Mutating an antibody against a TusE/DsrC/DsvC family sulfur relay protein

The target, a TusE/DsrC/DsvC family sulfur relay protein from Desulfobacter: MATLEFNGKTFEIDEDGFLLDYNMYNEEWVKYVQTQEGIDEMTDEHWKLVEVLQDYYEKNGIAPMVRVLSKLTKFKLKHIYELFPSGPGKGACKMAGLPKPTGCV

The starting antibody Fv, numbered sequentially along each chain: VH: QVQLVESGPALVKPTQTLTLTCSFSGFNMSFFGIAISWIRQPPGKALEWLALIYYDDSKIYSSSLKTRLTISKDTSKSQVVLTMTNMDPVDTATYYCARARAFTESSLPNFHLWGRGTLVTVSS VL: QPVLTQPPSASGTPGQRVTISCSGSSSNIGAETVSWYQQVPGTAPKLLIYGNYLWASGVPDRFSGSKSATSASLAISGLQSEDEADYYCAAVDVSLGNAVVFGGGTKLTVL

Folding the sequences together gives this model.
Amino acid sequence: MATLEFNGKTFEIDEDGFLLDYNMYNEEWVKYVQTQEGIDEMTDEHWKLVEVLQDYYEKNGIAPMVRVLSKLTKFKLKHIYELFPSGPGKGACKMAGLPKPTGCV
Amino acid sequence: QVQLVESGPALVKPTQTLTLTCSFSGFNMSFFGIAISWIRQPPGKALEWLALIYYDDSKIYSSSLKTRLTISKDTSKSQVVLTMTNMDPVDTATYYCARARAFTESSLPNFHLWGRGTLVTVSS
Amino acid sequence: QPVLTQPPSASGTPGQRVTISCSGSSSNIGAETVSWYQQVPGTAPKLLIYGNYLWASGVPDRFSGSKSATSASLAISGLQSEDEADYYCAAVDVSLGNAVVFGGGTKLTVL
């Protein structure tokens, strides 16, 4: 268990930097992960990934497998890596405020 | 688990003010990019959107009903409240609260989570 | 008169493809994205399609959405008896201060 401070906000994270409490997702969390990913500007495609991940997680209690995420967004895995250099797990799921994925990295 | 629950059901007399509360769990109002909305449906009729409040407290109202509506939030209680003044029998409907994700203005409307609805009856 | 116009009813037999239209204007469907809702009688609406064509979680891919100019369309392929429901389109209307507008609804009957 660790504590992260960013722009005056405090976050509790696991050892891999994922939020421990999904309810703590906010704008500063997005900015922090954006900085860590090296994303200059969030685009509509970045937000579509975050939106789909949050919808799926809220209904199922887990992150989608990569092929499910690809089907739901109509994005190929290569394009997901172009948007989030750390990939769907360490990039997109982390930004979406999801806990560390266990089945899909 | 994320859910929304409307207060009620309610029986209101004409001219009275209706107050409805949407209680939610599994998220809070500082959750980036979300909005809570009220939508109603008279028996056997179409859905009618009423109002919406964003995570940043900005608000939008139905143009035809805006003089009668107030939407507000109480972050500490995890609630969104709708008040509607001067109730009339034509306002009898099932009232729903719903959540949208609104990362951009063009993302709406994506009401992906709905409460079960609450019946509001207006009669003398 | 609803801002978005839908046919009041539609019908099909199991296995057929049915299309439900939603007609709007340059201030709503022409400028913003469309979503579609399914409502089984006695239940809350369920989001099917958002962003013109994206599936909500758990929605089968036999449902599909599209738009062209100021009109949108929901297609249901491989029609099943459980698809019998009311269907609503919705969009933001920028001329109404970014208010959300719903269509009048389409009652789909599966014969």
């Amino acid at each position: 268990m660790a504590t992260l401070e960013f722009n005056g906000k405090t976050f509790e994270i696991d050892e891999d930097g994922f939020l421990l409490d999904y309810n703590m997702y906010n704008e500063e969390w997005v900015k922090y992960v954006q900085t860590q990913e090296g994303i200059d500007e969030m685009t509509d495609e970045h937000w579509k990934l975050v939106e789909v991940l949050q919808d799926y997680y809220e209904k199922n209690g887990i992150a989608p497998m990569v092929r499910v995420l690809s089907k739901l967004t109509k994005f190929k895995l290569k394009h997901i890596y172009e948007l989030f250099p750390s990939g769907p797990g360490k990039g997109a799921c982390k930004m979406a405020g999801l806990p560390k994925p266990t089945g899909c990295v | 688990q994320v859910q929304l629950v409307e207060s009620g059901p309610a029986l209101v007399k004409p001219t009275q003010t209706l107050t409805l509360t949407c209680s939610f769990s599994g998220f809070n109002m500082s959750f980036f990019g979300i909005a809570i909305s009220w939508i109603r449906q008279p028996p056997g009729k179409a859905l009618e959107w009423l109002a919406l409040i964003y995570y940043d407290d900005s608000k939008i109202y139905s143009s035809s009903l805006k003089t009668r509506l107030t939407i507000s939030k109480d972050t500490s209680k995890s609630q969104v409240v709708l008040t509607m003044t001067n109730m009339d029998p034509v306002d009898t409907a099932t009232y729903y609260c719903a959540r949208a994700r609104a990362f951009t203005e063009s993302s709406l409307p994506n009401f992906h989570l709905w409460g079960r609805g609450t019946l509001v009856t207006v009669s003398s | 008169q609803p801002v978005l116009t839908q046919p009041p009813s539609a019908s099909g037999t199991p296995g057929q493809r049915v299309t439900i239209s939603c007609s709007g204007s340059s201030s709503n469907i022409g400028a913003e994205t469309v979503s579609w809702y399914q409502q089984v009688p006695g239940t809350a609406p369920k989001l099917l399609i958002y962003g013109n064509y994206l599936w909500a979680s758990g929605v089968p891919d036999r449902f599909s959405g599209s738009k062209s100019a100021t009109s949108a369309s929901l297609a249901i392929s491989g029609l099943q008896s459980e698809d019998e429901a009311d269907y609503y389109c919705a969009a933001v209307d920028v001329s109404l201060g970014n208010a959300v507008v719903f269509g009048g609804g389409t009652k789909l009957t599966v014969l």

All structures and binding outcomes here are computed predictions, and none has been measured in an experiment.

Q: Is light-chain A56G a good idea or a bad idea for binding?

A: Neither, really. Predicted binding holds steady. This CDR-L2 position makes no lasting contact with the target as alanine or glycine, so the lost methyl group seems to matter little. The starting design remains the baseline.

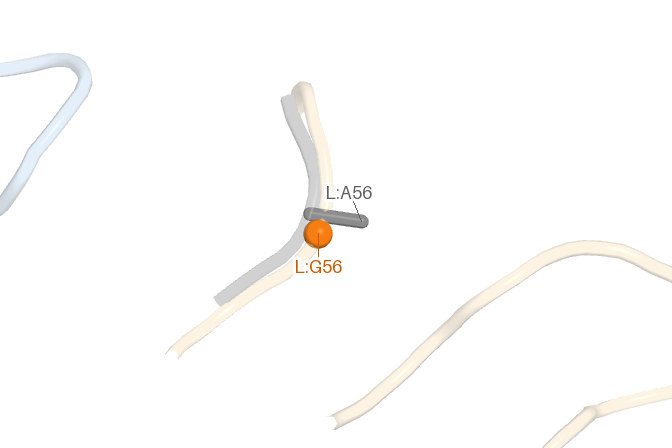
Light-chain A56G, with no target residue near enough to draw; in the close-ups, old side chains are gray, new ones orange and target residues blue. Each close-up shows one of several predicted models, with close polar atoms joined by dashes; the text follows the consensus of the predictions, so the two can differ.

Q: Is binding gained or reduced with heavy-chain N110H?

A: Gained, and by a lot, in the prediction. Asn110 in CDR-H3 hydrogen-bonds to Glu51 on a target helix. Histidine keeps that bond and also rests against the glutamate, so the ring probably helps by adding contact surface while staying polar. This candidate becomes the baseline.

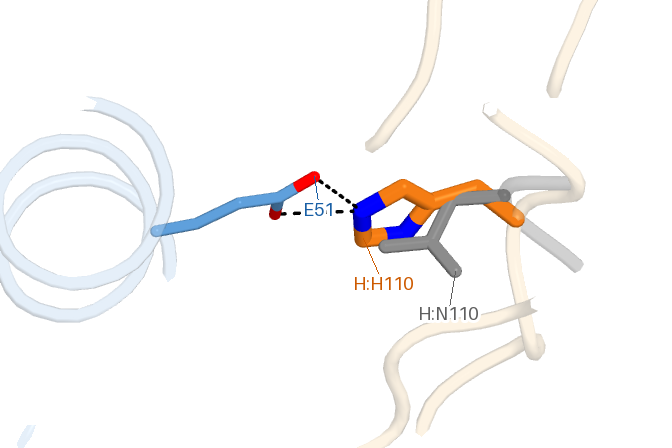
Heavy-chain N110H beside target Glu51.

Q: How does heavy-chain F32V change affinity for the target?

A: It is predicted to lower it. Phe32 in CDR-H1 lies against target Tyr25, Asn26, Glu27, Val30 and Trp47, and valine reaches only Glu27 and Trp47. The antibody shifts, picking up contacts with target Asn23 but losing others, including the salt bridge from heavy-chain Arg99 to target Asp55. Valine may be too small to cover this patch, and Phe32 stays.

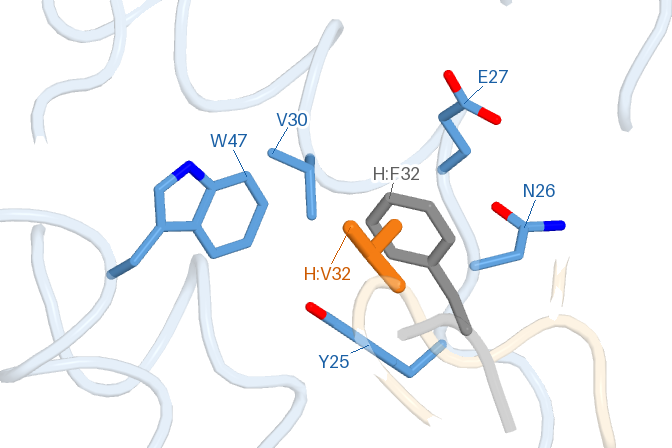
Heavy-chain F32V with target Tyr25, Asn26, Glu27, Val30 and Trp47.

Q: Does heavy-chain F103Y impair binding to the target?

A: No, it improves predicted binding. Phe103 in CDR-H3 sits against target Trp47. Tyrosine keeps that contact and adds both packing and a hydrogen bond with target Glu51, although heavy-chain Arg101 loses its salt bridge to target Glu58. A ring with a hydroxyl plausibly suits a spot where aromatic and polar surfaces meet. The mutation joins N110H in the baseline.

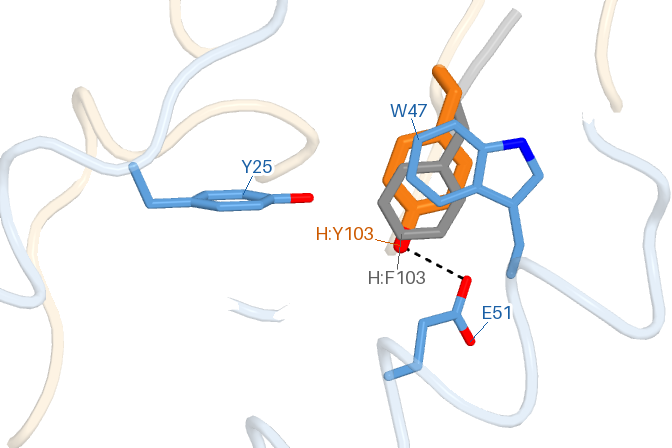
Heavy-chain F103Y with target Tyr25, Trp47 and Glu51.

Q: What about light-chain A56S: good idea or bad idea?

A: Neither; computed binding is about the same. Serine, like alanine and glycine, finds no stable partner on the target from this part of CDR-L2. The position appears tolerant of small residues, and the baseline keeps Ala56.

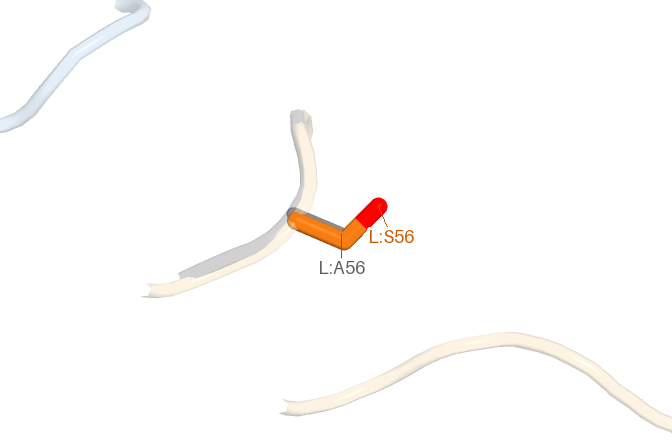
Light-chain A56S, with no target residue close enough to show.

Q: Is binding gained or reduced with heavy-chain P109A?

A: Gained, by a large predicted margin. Neither proline nor alanine at this CDR-H3 position steadily touches the target, but contacts change elsewhere. Heavy-chain Val2, Phe31 and Arg101 gain packing against target Glu58, Asn23 and Gln54, respectively. Meanwhile, heavy-chain Phe32 leaves target Trp47, and heavy-chain Tyr103 and His110 lose their hydrogen bonds to target Glu51.

That trade doesn't obviously explain the gain. Proline restricts the backbone, so removing it may let the loop settle more comfortably. The baseline now carries P109A too.

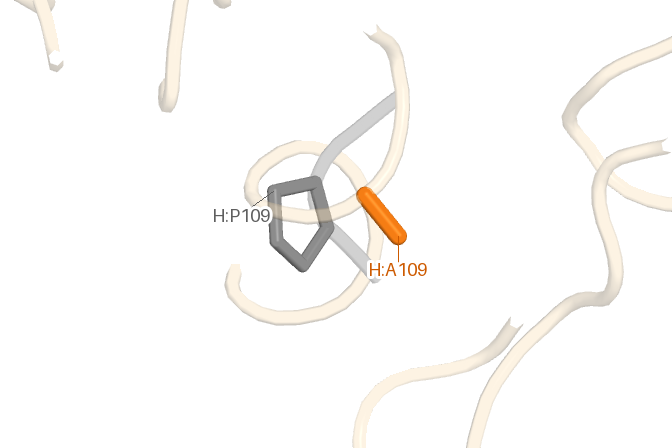
Heavy-chain P109A, with no target residue within drawing range.

Q: How does heavy-chain N28S change affinity for the target?

A: It is expected to leave it essentially unchanged. Asn28 in CDR-H1 only grazes target Asn23, and serine does the same. Swapping small polar residues at the rim seems to make little difference, so the baseline stands.

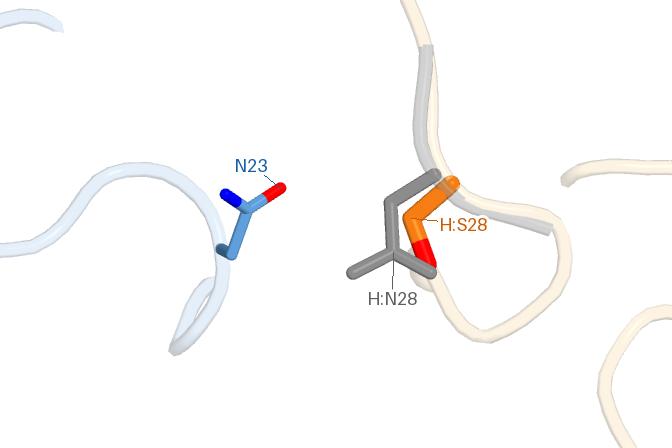
Heavy-chain N28S near target Asn23.

Q: Does heavy-chain F32I impair binding?

A: Yes, predicted binding is severely impaired. Isoleucine touches target Tyr25, Asn26 and Glu27, just as Phe32 does in the current baseline, so the contacts alone don't account for the drop. With valine also faring worse, a reasonable inference is that this CDR-H1 site prefers a flat ring to a branched aliphatic side chain. Phe32 is retained.

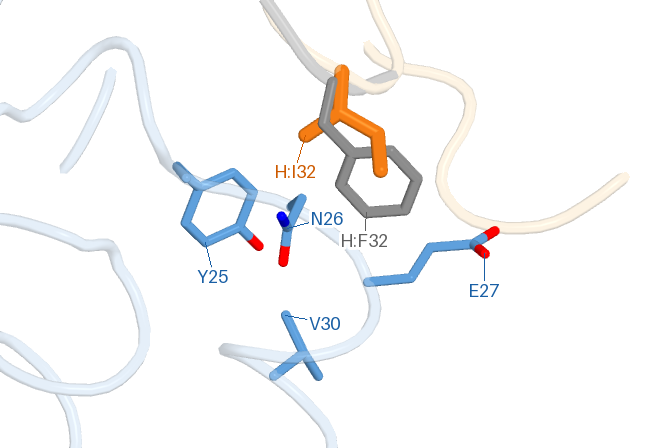
Heavy-chain F32I with target Tyr25, Asn26, Glu27 and Val30.

Q: And heavy-chain R101Y, good idea or bad idea?

A: Bad idea by the prediction, with binding dropping sharply. In the baseline, Arg101 of CDR-H3 lies along target Glu51 and Gln54, hydrogen-bonds to Gln54, and forms salt bridges with Asp55 and Glu58. Tyrosine still packs against this helix and hydrogen-bonds to Asp55 and Glu58, but it has no positive charge to offer them.

New hydrogen bonds from heavy-chain Tyr103 to target Tyr25 and from heavy-chain His112 to target Asp55 apparently cannot compensate. The baseline keeps its arginine.

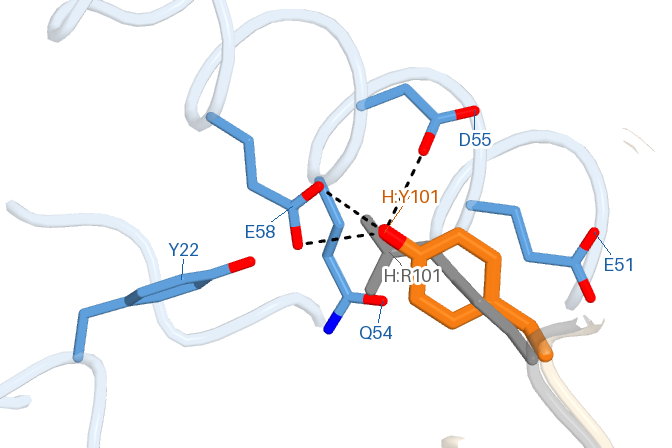
Heavy-chain R101Y with target Tyr22, Glu51, Gln54, Asp55 and Glu58.

Q: Is binding gained or reduced with heavy-chain R101K?

A: Greatly reduced, as modelled. Lysine preserves the contact with target Glu51, the hydrogen bond to Gln54 and the salt bridge to Asp55, but loses the bridge to Glu58 and the packing against Gln54. Heavy-chain Val2 and Arg99 also let go of target Glu58.

Charge alone therefore seems insufficient. Arginine's broad guanidinium group can engage several partners at once, which may be why neither lysine nor tyrosine replaces it. Arg101 stays.

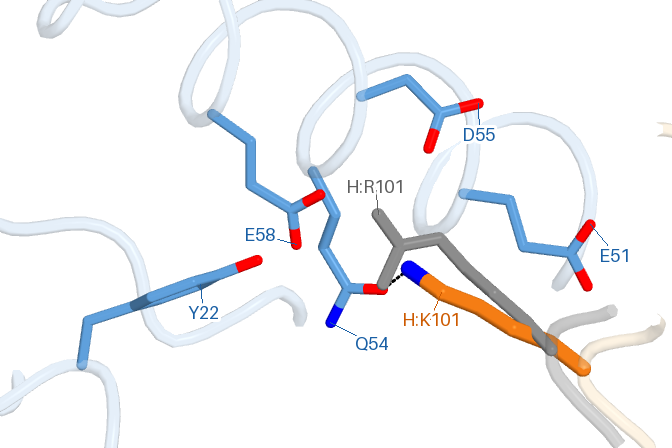
Heavy-chain R101K with target Tyr22, Glu51, Gln54, Asp55 and Glu58.

Q: How does heavy-chain Y103F change affinity for the target?

A: It probably lowers it, going by the prediction. In this baseline, Tyr103 nestles against target Tyr25, Trp47 and Glu51 and hydrogen-bonds to Gln54. Going back to phenylalanine leaves only the Trp47 contact. The hydroxyl thus looks useful both before and after P109A, even though its partner changes. Tyr103 is kept.

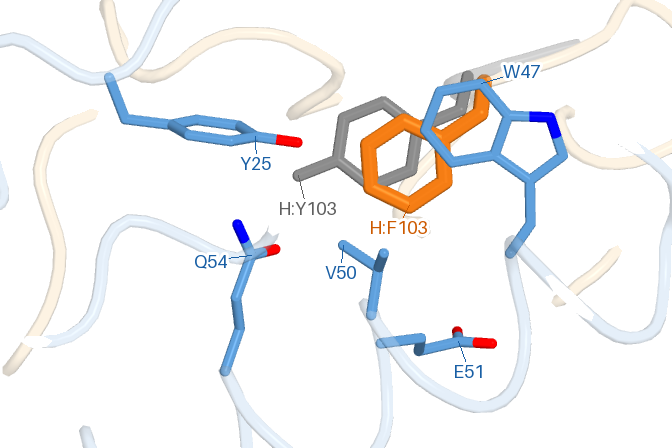
Heavy-chain Y103F with target Tyr25, Trp47, Val50, Glu51 and Gln54.

Q: Does light-chain L54Y impair binding?

A: Yes, computed binding falls a long way. Leu54 in CDR-L2 fits against target Asp44 and Lys48. Tyrosine keeps Lys48 but trades Asp44 for target Thr73 and Lys74, and the antibody moves. Heavy-chain Tyr103 gains some contacts, while heavy-chain Arg99 and Arg101 both lose their salt bridges to target Asp55. A poor local fit may be disturbing the wider interface, and the baseline is unchanged.

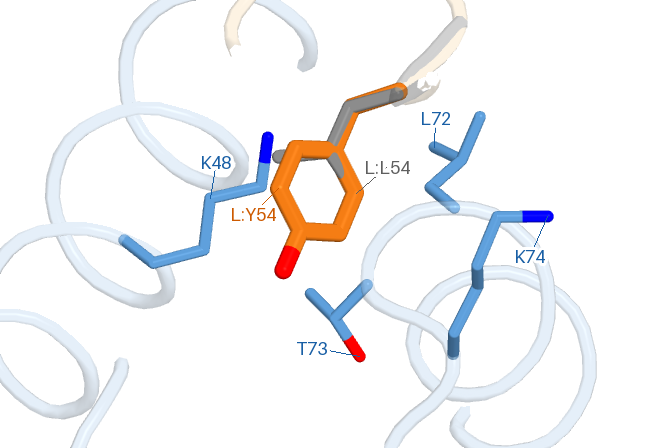
Light-chain L54Y with target Lys48, Leu72, Thr73 and Lys74.

Q: Light-chain L54I: good idea or bad idea?

A: Bad idea in the model, where binding drops steeply. Isoleucine touches target Lys48 and Val52 but, like tyrosine, gives up Asp44, and the antibody again repositions. Despite some new heavy-chain packing, heavy-chain Arg99 loses target Asp55 and light-chain Tyr50 loses target Lys48. Isoleucine is the same size as leucine but branches nearer the backbone, which suggests that shape matters here. Leu54 remains.

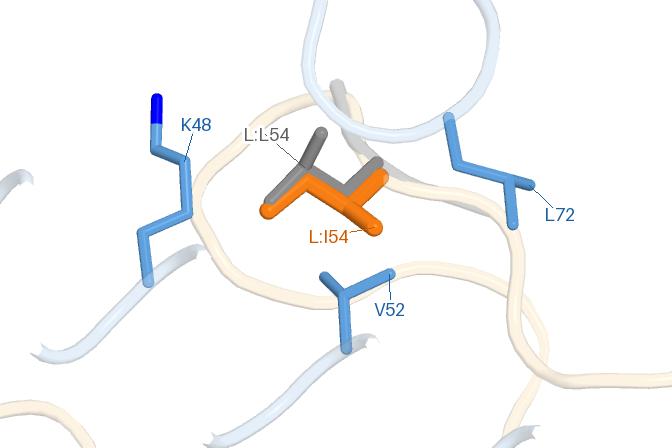
Light-chain L54I with target Lys48, Val52 and Leu72.

Q: Is binding gained or reduced with heavy-chain F31R?

A: Reduced, according to the prediction. Phe31 in CDR-H1 packs against target Tyr22, Asn23, Tyr25 and Gln54. Arginine loses Gln54, keeps the rest, and adds hydrogen bonds to the backbone of target Tyr22 and Ala96. Those bonds seem a poor exchange for a rigid ring among the target's tyrosines, so the baseline holds on to Phe31.

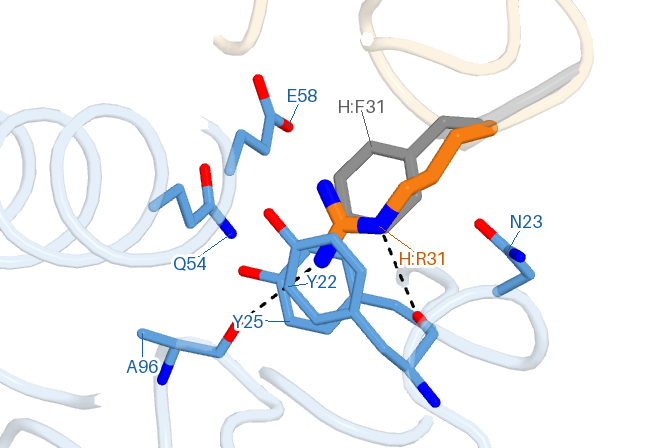
Heavy-chain F31R with target Tyr22, Asn23, Tyr25, Gln54, Glu58 and Ala96.

Q: How does heavy-chain R99Y change affinity for the target?

A: It is expected to lower it. Arg99 in CDR-H3 forms salt bridges with target Asp55 and Glu58, whereas tyrosine makes no consistent contact. Heavy-chain Thr104 gains a contact with target Trp47, but heavy-chain Val2 and Phe31 slip off target Glu58 and Gln54, respectively. Losing a positive charge beside this acidic patch is the likely cost, and Arg99 stays.

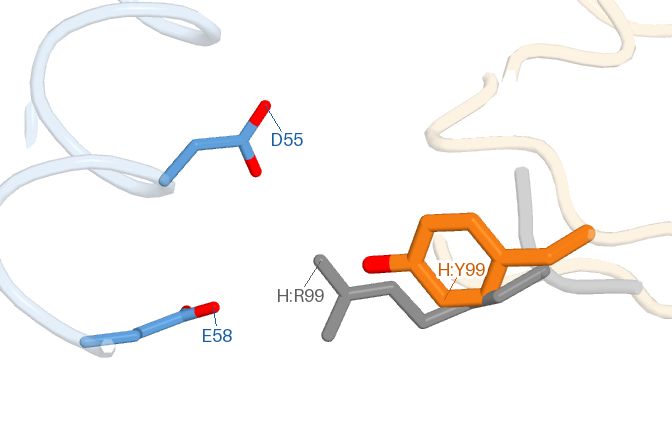
Heavy-chain R99Y with target Asp55 and Glu58.

The best design overall carries heavy-chain F103Y, P109A and N110H. It is predicted to bind far better than the start, and its interface is modelled with confidence.

Its sequence is: VH: QVQLVESGPALVKPTQTLTLTCSFSGFNMSFFGIAISWIRQPPGKALEWLALIYYDDSKIYSSSLKTRLTISKDTSKSQVVLTMTNMDPVDTATYYCARARAYTESSLAHFHLWGRGTLVTVSS VL: QPVLTQPPSASGTPGQRVTISCSGSSSNIGAETVSWYQQVPGTAPKLLIYGNYLWASGVPDRFSGSKSATSASLAISGLQSEDEADYYCAAVDVSLGNAVVFGGGTKLTVL

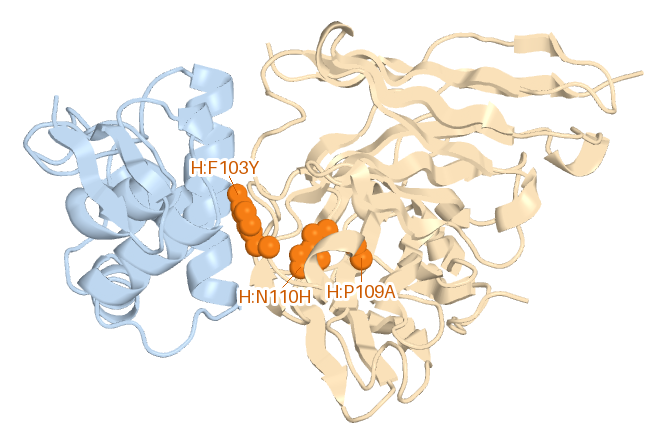
The final complex, with the target in pale blue, the antibody in pale orange and the side chains that differ from the start as orange spheres.

So what does this target want? The predictions favor arginines at heavy-chain 99 and 101, facing target Asp55 and Glu58. They favor phenylalanines at heavy-chain 31 and 32, over the target stretch from Tyr22 to Glu27, and tyrosine at heavy-chain 103, where a ring meets target Tyr25, Trp47 and Glu51 and a hydroxyl can reach Gln54. Alanine at heavy-chain 109 and histidine at 110 are also favored, though neither steadily touches the target in the final model.

On the light chain, the predictions favor leucine at 54, against target Asp44 and Lys48. Light-chain Tyr50, Trp55, Val59 and Asp61 complete the interface around target Lys48 and Lys74, but no candidate tests them. Light-chain 56 and heavy-chain 28 tolerate the small substitutions tried.

The changes to avoid, by these predictions, are removing the charges or rings at the key heavy-chain positions, dropping the hydroxyl at heavy-chain 103, and putting a bulky ring at light-chain 54. Even conservative-looking swaps can be costly: lysine for heavy-chain Arg101 and isoleucine for light-chain Leu54 both bring large predicted losses.